Nanobody substitutions against a Thermogladius ArsR family regulator

The target is an ArsR family transcriptional regulator from Thermogladius.

Target sequence: MVIEEVLAKPEGILESELLEILKKKHDLEVSKPELYQALIKLELNGFITSEFIGKELKIRPSKTLMSQLTGY

Starting nanobody, numbered sequentially rather than by an antibody scheme: EVQLAESGGGLVEPGGSLRLSCAASGRISSIAVLGWGRQAPGKQRELVATILSSGTTRYVDSVKGRFTISRDNAKNTVYLQMNSLKPEDTAVYYCNALYEVTIEDVEESWGQGTQVTVSS

The two are predicted to dock like this:
């Protein structure tokens, strides 16, 4: 779902792109409040980072998540 | 909760090959990362290979060129092809999954392990 799609585009995914993929690929209609609540929790737990690009978020995998996946 | 079931371990001579399999079961909304870790006697468990649902793979240097990870997303199964096995590859091998229960909840599971022994 969210982490899967964020990892698929590690250079960053926009919130509008993420909402579209969740609907089309995962059959999930997620409201903006639901998405923001999820993103806050995922960032607090160290899975993602986010930054505003204009009025919408761009989401990337955290450095911690990426280093875990490489098995260093 | 996701349950992981490994198979394919065994005893093999140096230079031999083994193929490990792991099937994920239980309630799975999405498995973002599948992988294999190993724990040799007296050592801590280490991840040796990971594969994303996109197909991107990562390996530790000690197994690069010898091990190949692959996954079947339709079956939620991960494989580890181990070639050119060495005595230092002797360990219990564990399947690993990072998965999303909901869009906001991520969990990690490890399997029970399968023994791989490389001995002449």
């Amino acid at each position: 779902m969210v982490i899967e799609e964020v990892l698929a585009k590690p250079e960053g995914i926009l919130e509008s792109e993420l909402l579209e993929i969740l609907k089309k690929k995962h059959d999930l209609e997620v409201s903006k409040p639901e998405l923001y609540q999820a993103l806050i929790k995922l960032e607090l737990n160290g899975f993602i980072t986010s930054e505003f690009i204009g009025k919408e978020l761009k989401i990337r995998p955290s450095k911690t998540l990426m280093s875990q996946l490489t098995g260093y | 909760e996701v349950q992981l079931a490994e198979s394919g371990g065994g005893l093999v001579e140096p230079g031999g090959s083994l193929r490990l399999s792991c099937a994920a079961s239980g309630r799975i909304s999405s498995i973002a990362v599948l992988g294999w870790g190993r724990q040799a006697p007296g050592k801590q468990r280490e991840l040796v290979a990971t594969i994303l649902s996109s197909g991107t793979t990562r390996y530790v240097d000690s197994v690069k060129g010898r091990f190949t990870i692959s996954r079947d997303n339709a079956k939620n199964t991960v494989y580890l092809q181990m070639n050119s096995l060495k005595p230092e590859d002797t360990a219990v091998y564990y399947c690993n999954a990072l998965y999303e229960v909901t869009i906001e909840d991520v969990e990690e599971s490890w399997g029970q392990g399968t023994q791989v022994t490389v001995s002449s």

All structures and binding changes here are computed predictions, not measurements.

The first candidate makes E100L and I103Y in the binder's CDR3 loop. Predicted binding verdict: much worse. E100 hydrogen-bonds to the backbone of target M1, V2, I3 and E4, which a leucine side chain cannot do, while tyrosine adds bulk where I103 fits against target M1, V2, V30 and A38. Either change could explain why the candidate has no reliable placement. The starting design remains the template, the best design so far and the basis of the next candidate.

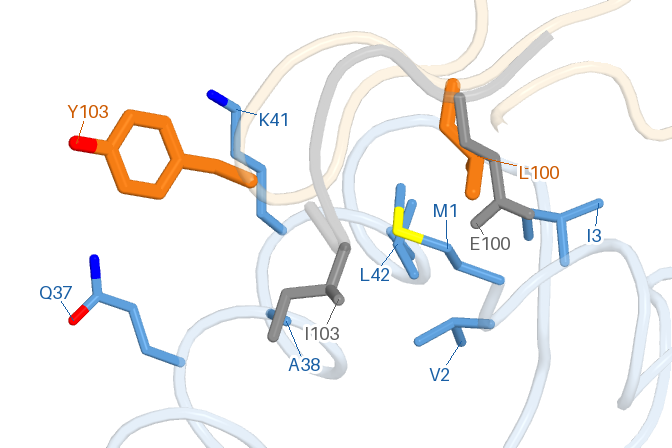
E100L and I103Y laid onto the template's pose near target M1, V2, I3 and A38, with old side chains gray, new ones orange and target residues blue. Throughout, dashed lines are the polar contacts of just the one model drawn; some don't hold up in repeat predictions, and the text doesn't count them.

If you make Y59W and I103L in the binder, predicted binding goes down. Y59 in CDR2 only grazes target T70, and tryptophan finds no stable contact. Leucine at 103 keeps target M1 and V30 but loses V2 and A38, suggesting that shape matters even between isomers. Binder R58 gains a hydrogen bond to target Y72, but the pair is not kept.

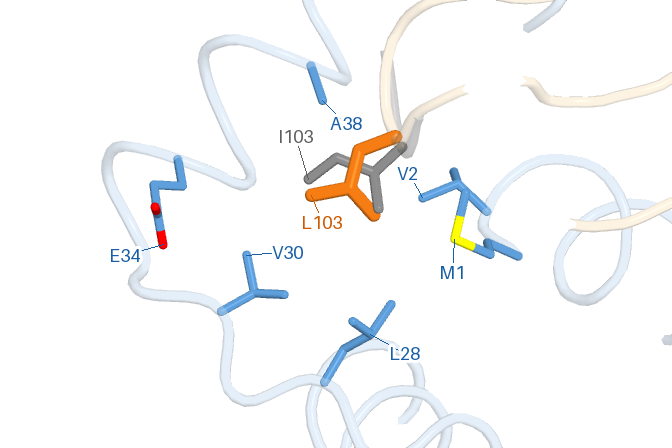
I103L beside target M1, V2, V30 and A38.

Against the target, the form with E100K and T102F is predicted to perform far worse than the template. Lysine puts a positive charge at the start of a target helix, where exposed backbone NH groups suit the original carboxylate. T102 only brushes target M1, so the charge reversal is the likelier cause, though there is no dependable pose to check. Both substitutions are dropped.

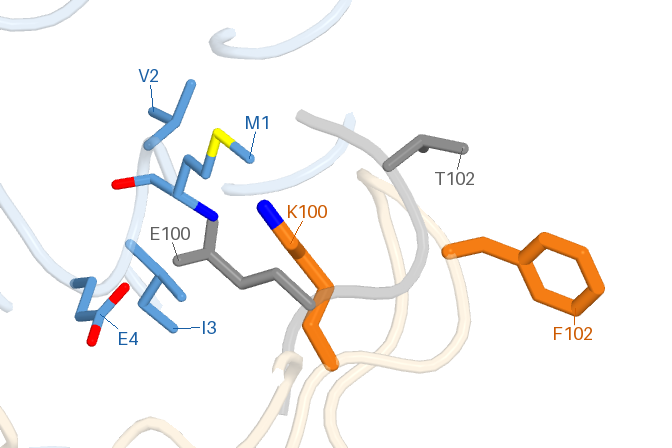
E100K and T102F beside target M1, V2, I3 and E4.

Our calculations indicate that I103V with E104Q strongly disfavors complex formation. Valine shortens the hydrophobic side chain at 103. Glutamine removes the charge of E104, which hydrogen-bonds to target Q37 and lies against A38 and K41. The modelled complex is too uncertain to show which loss matters, and the template stands.

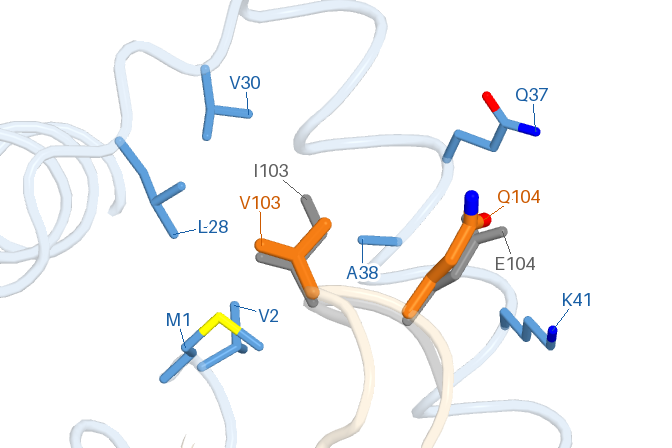
I103V and E104Q near target V2, V30, Q37, A38 and K41.

For R58L with I103L, the predicted binding verdict is much worse. R58 in CDR2 rests against target T70, and leucine takes away both its reach and its charge. I103L may again loosen the fit against target V2 and A38, but the binder cannot be placed with confidence. Neither substitution is carried forward.

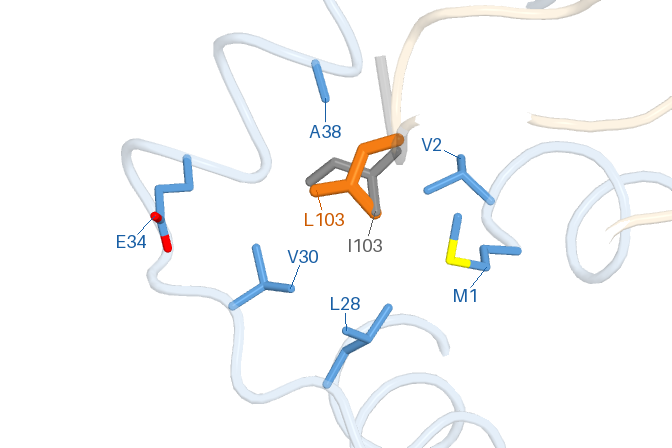
I103L among target M1, V2, L28, V30, E34 and A38.

If you make L52Y and V101W, predicted binding drops sharply. In the template, L52 in CDR2 touches target L7, while V101 in CDR3 hardly reaches target M1. Both replacements are larger aromatics that could crowd the interface or reshape a loop. Without a trustworthy pose their effects cannot be separated, and the template is unchanged.

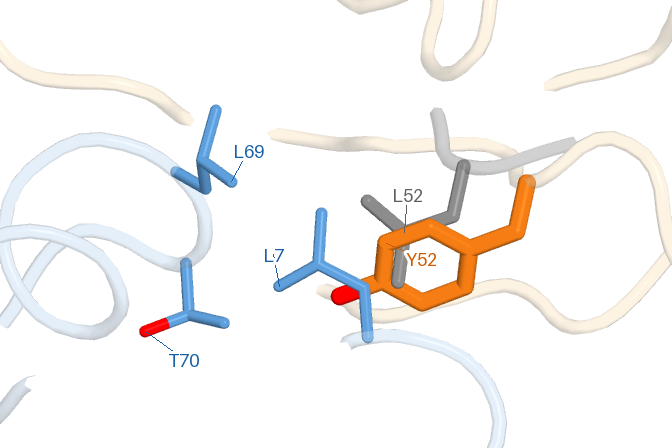
L52Y near target L7, L69 and T70.

The form carrying L98V and I103V is expected to perform far worse than the template. Both substitutions shorten CDR3 side chains: L98 lightly touches target F47 and L65, and I103 sits against the patch around target V30. Lost hydrophobic contact is a plausible cause, although no clear binding mode emerges. The pair is discarded.

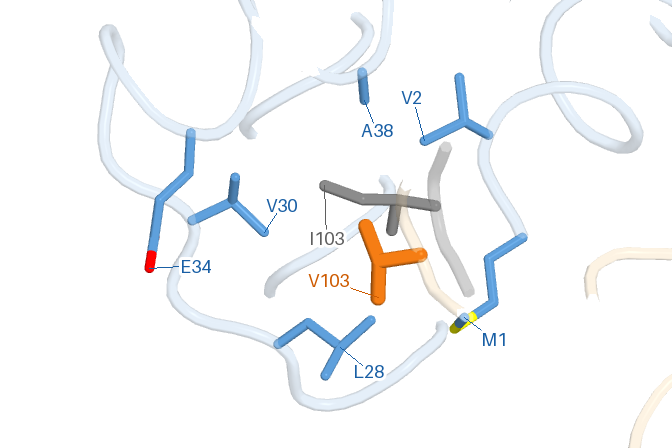
I103V beside target M1, V2, V30 and A38.

Our calculations indicate that R58E with D105N weighs heavily against complex formation. Asparagine cannot keep the salt bridge from binder D105 to target K41, and glutamate reverses the charge beside target T70. Either electrostatic change might be responsible, but the new contacts cannot be read reliably. The template stays.

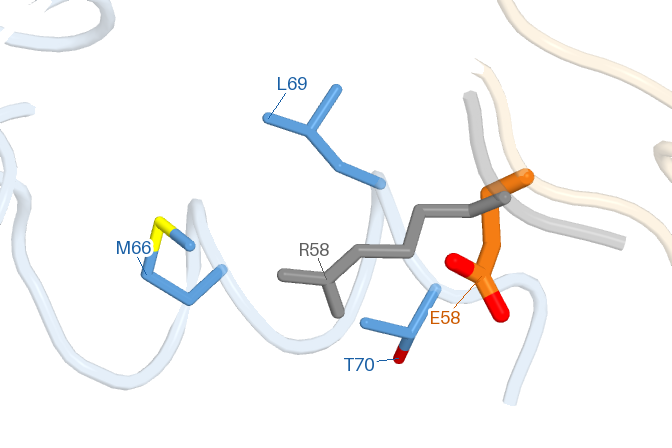
R58E near target M66, L69 and T70.

The predicted verdict on V33L with T102L is a large loss of binding. V33 in CDR1 already meets target L69, so a longer side chain may not fit. T102 has little contact with target M1, but replacing a small, beta-branched residue could alter the shape of CDR3. The candidate settles into no convincing pose and is set aside.

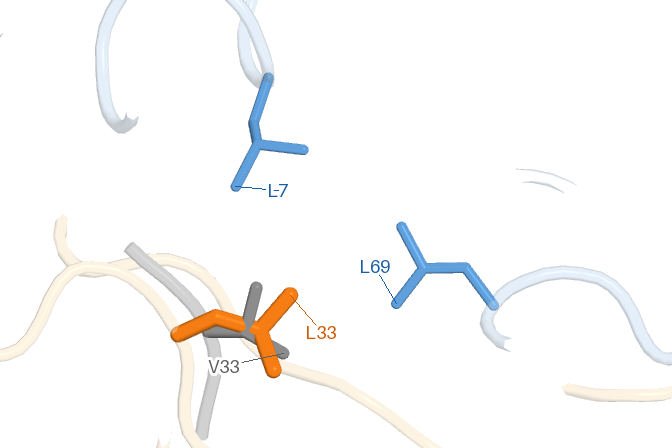
V33L beside target L7 and L69.

If you make L98Y and I103V, predicted binding falls steeply. This time position 98 grows near target F47 and L65, yet the placement is again unresolved. Smaller and larger residues at 98 fare alike alongside I103V, which casts suspicion on the shared valine without isolating it. Neither change is kept.

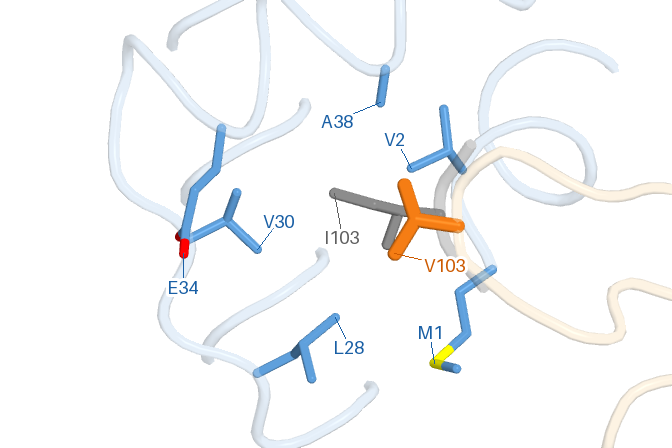
I103V among target M1, V2, L28, V30, E34 and A38.

Against the target, the I103F and V106E form is predicted to do far worse than the template. Binder V106 lies against target I3 and F47, a nonpolar setting where burying a carboxylate should be costly. Phenylalanine may also be too bulky at 103. Both explanations are inferences, since the candidate has no reliable pose, and the template holds.

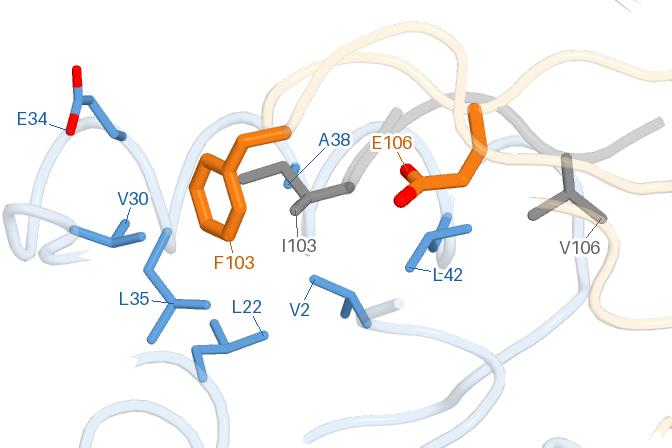
I103F and V106E with target V2, L22, V30, L35, A38 and L42.

Our calculations indicate that E104D with D105T favors complex formation. The shorter aspartate at 104 gives up the hydrogen bond to target Q37, stays against A38 and K41, and forms a salt bridge with K41. At 105, threonine replaces the old salt bridge with a hydrogen bond to the same lysine. This rearrangement may suit K41 better, though neither substitution can be credited alone. The candidate becomes the template.

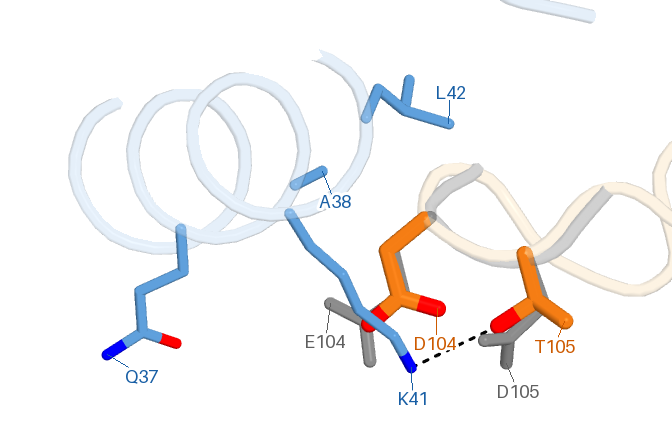
E104D and D105T beside target Q37, A38, K41 and L42.

For Y59K with L98E on this new template, the predicted binding verdict is much worse. Y59 only skims target T70, and L98 only skims F47 and L65, so lost contacts hardly explain the size of the drop. A charge near those hydrophobic residues, or a disturbance within the nanobody, might. No firm pose emerges, and the pair is dropped.

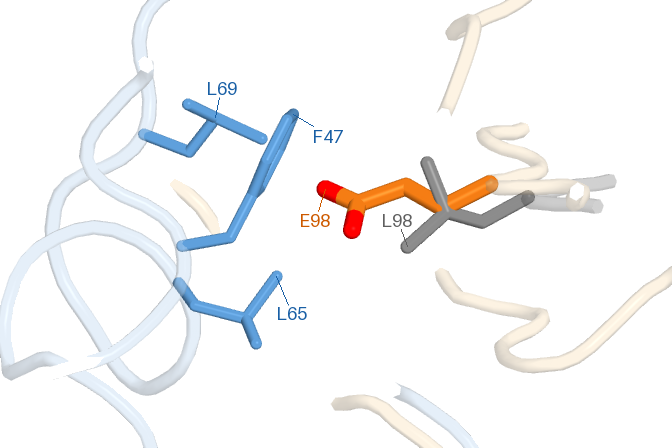
L98E near target F47, L65 and L69.

If you make T102H and D104S, predicted binding goes down. Histidine at 102 has the same marginal contact with target M1 as threonine. Serine at 104 still sits against target A38 and K41 but loses the salt bridge, which is the most likely cost. The template keeps T102 and D104.

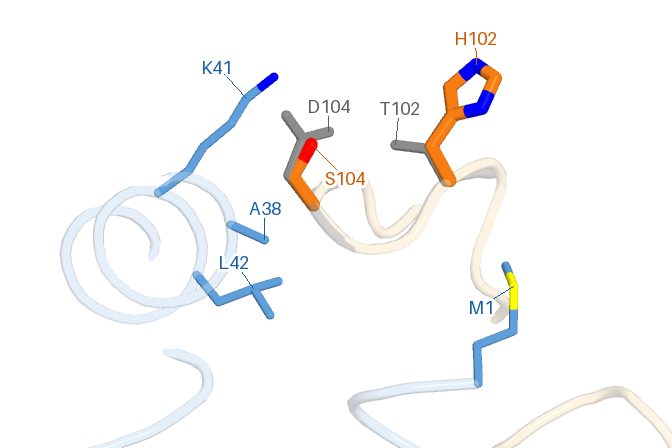
D104S and T102H near target M1, A38, K41 and L42.

The form with I103V and T105S is expected to perform far worse than the template. There, I103 touches target V2, V30 and A38, whereas valine picks up M1 and loses V30. Serine at 105 loses the hydrogen bond to target K41 and merely grazes L42. New contacts from binder S29 and S30 to target M1 apparently do not compensate, and both substitutions are discarded.

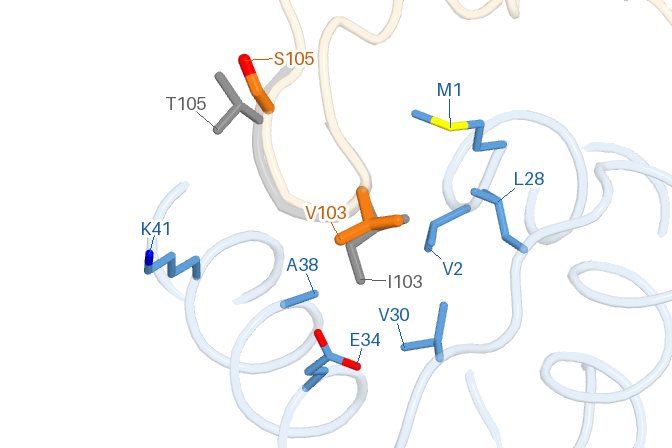
I103V and T105S near target M1, V2, V30, A38 and K41.

Our calculations indicate that A32L with S53R strongly disfavors the complex. A32 in CDR1 and S53 in CDR2 both sit against target E4, with the serine hydrogen-bonding to it. Arginine might seem a natural partner for glutamate, but there may be too little room for these larger side chains. The placement becomes uncertain, and the template stands.

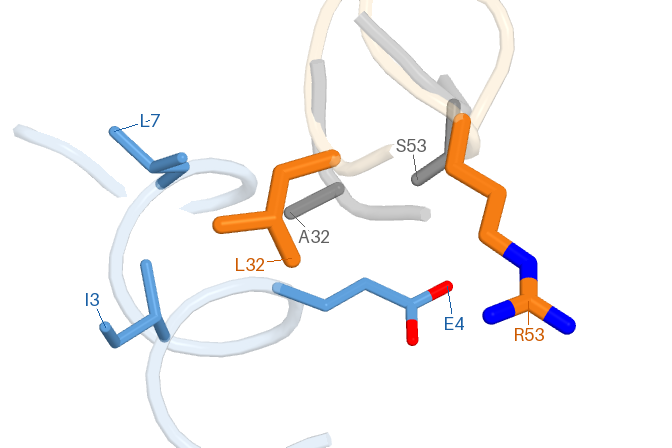
A32L and S53R beside target I3, E4 and L7.

The predicted verdict on S53N with L98Q is much weaker binding. Asparagine keeps the hydrogen bond and packing with target E4. Glutamine still brushes target F47 and L65 and now also Q68, while binder L52 gains contact with target L69. These contacts do not explain the loss. Neither substitution is retained.

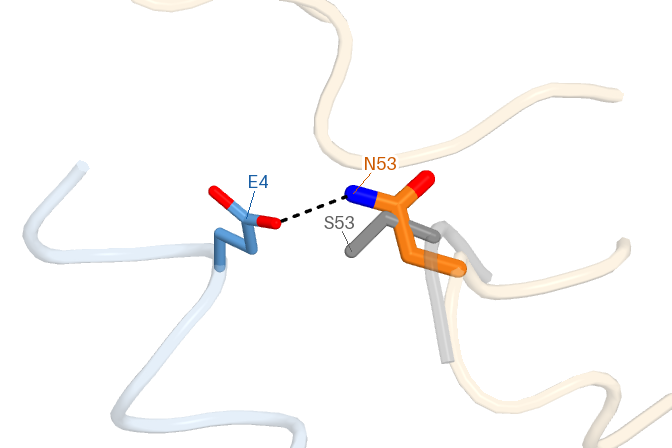
S53N beside target E4.

If you make L52Y and R58N, predicted binding goes up. Tyrosine keeps the contact with target L7 and extends to L69, plausibly bridging two helices, while asparagine stays against target T70. Elsewhere, binder S30 gains hydrogen bonds to target E4 and the backbone of M1, and binder framework residue L47 meets target T70. L52Y fares badly alongside V101W on the earlier template, so the gain can be assigned only to the present pair. Both substitutions are kept.

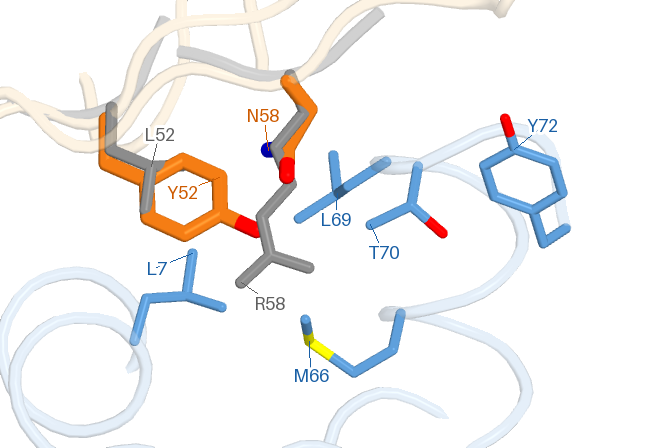
L52Y and R58N near target L7, M66, L69, T70 and Y72.

The best design overall carries L52Y, R58N, E104D and D105T. It is predicted to bind far better than the starting nanobody, with a confidently modelled interface.

Final sequence: EVQLAESGGGLVEPGGSLRLSCAASGRISSIAVLGWGRQAPGKQRELVATIYSSGTTNYVDSVKGRFTISRDNAKNTVYLQMNSLKPEDTAVYYCNALYEVTIDTVEESWGQGTQVTVSS

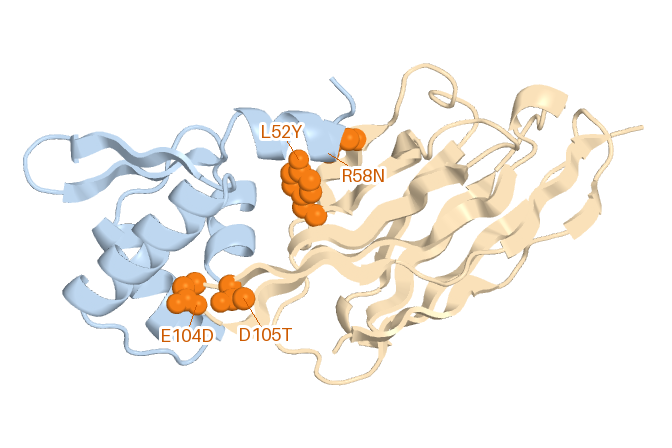
The whole final complex, with the target pale blue, the binder pale orange, and the L52Y, R58N, E104D and D105T side chains as orange spheres.

The predictions favor a binder whose CDR3 caps the start of the target's first helix and covers the nonpolar surface beside it. That means glutamate at 100 for the backbone of target M1 to E4, despite the nearby like charge of E4, isoleucine at 103 for target V2, V30 and A38, and valine at 106 for target I3 and F47. For target K41 they favor a salt bridge from aspartate at 104, paired with threonine at 105, although the threonine's hydrogen bond is not evident in the final complex.

Outside CDR3, the favored design keeps small binder residues, S30, A32 and S53, around target E4. Binder V33, T50 and the aromatic Y52 gather on target L69, with Y52 also covering L7, while binder L47 and N58 meet target T70.

Because every candidate changes two residues, advice on any single position is tentative. The predictions argue against removing the carboxylate at binder position 100, reshaping I103, leaving target K41 without an acidic partner, enlarging the residues around target E4, or putting charge beside target F47. They also favor leaving binder L98 alone, however light its contacts look.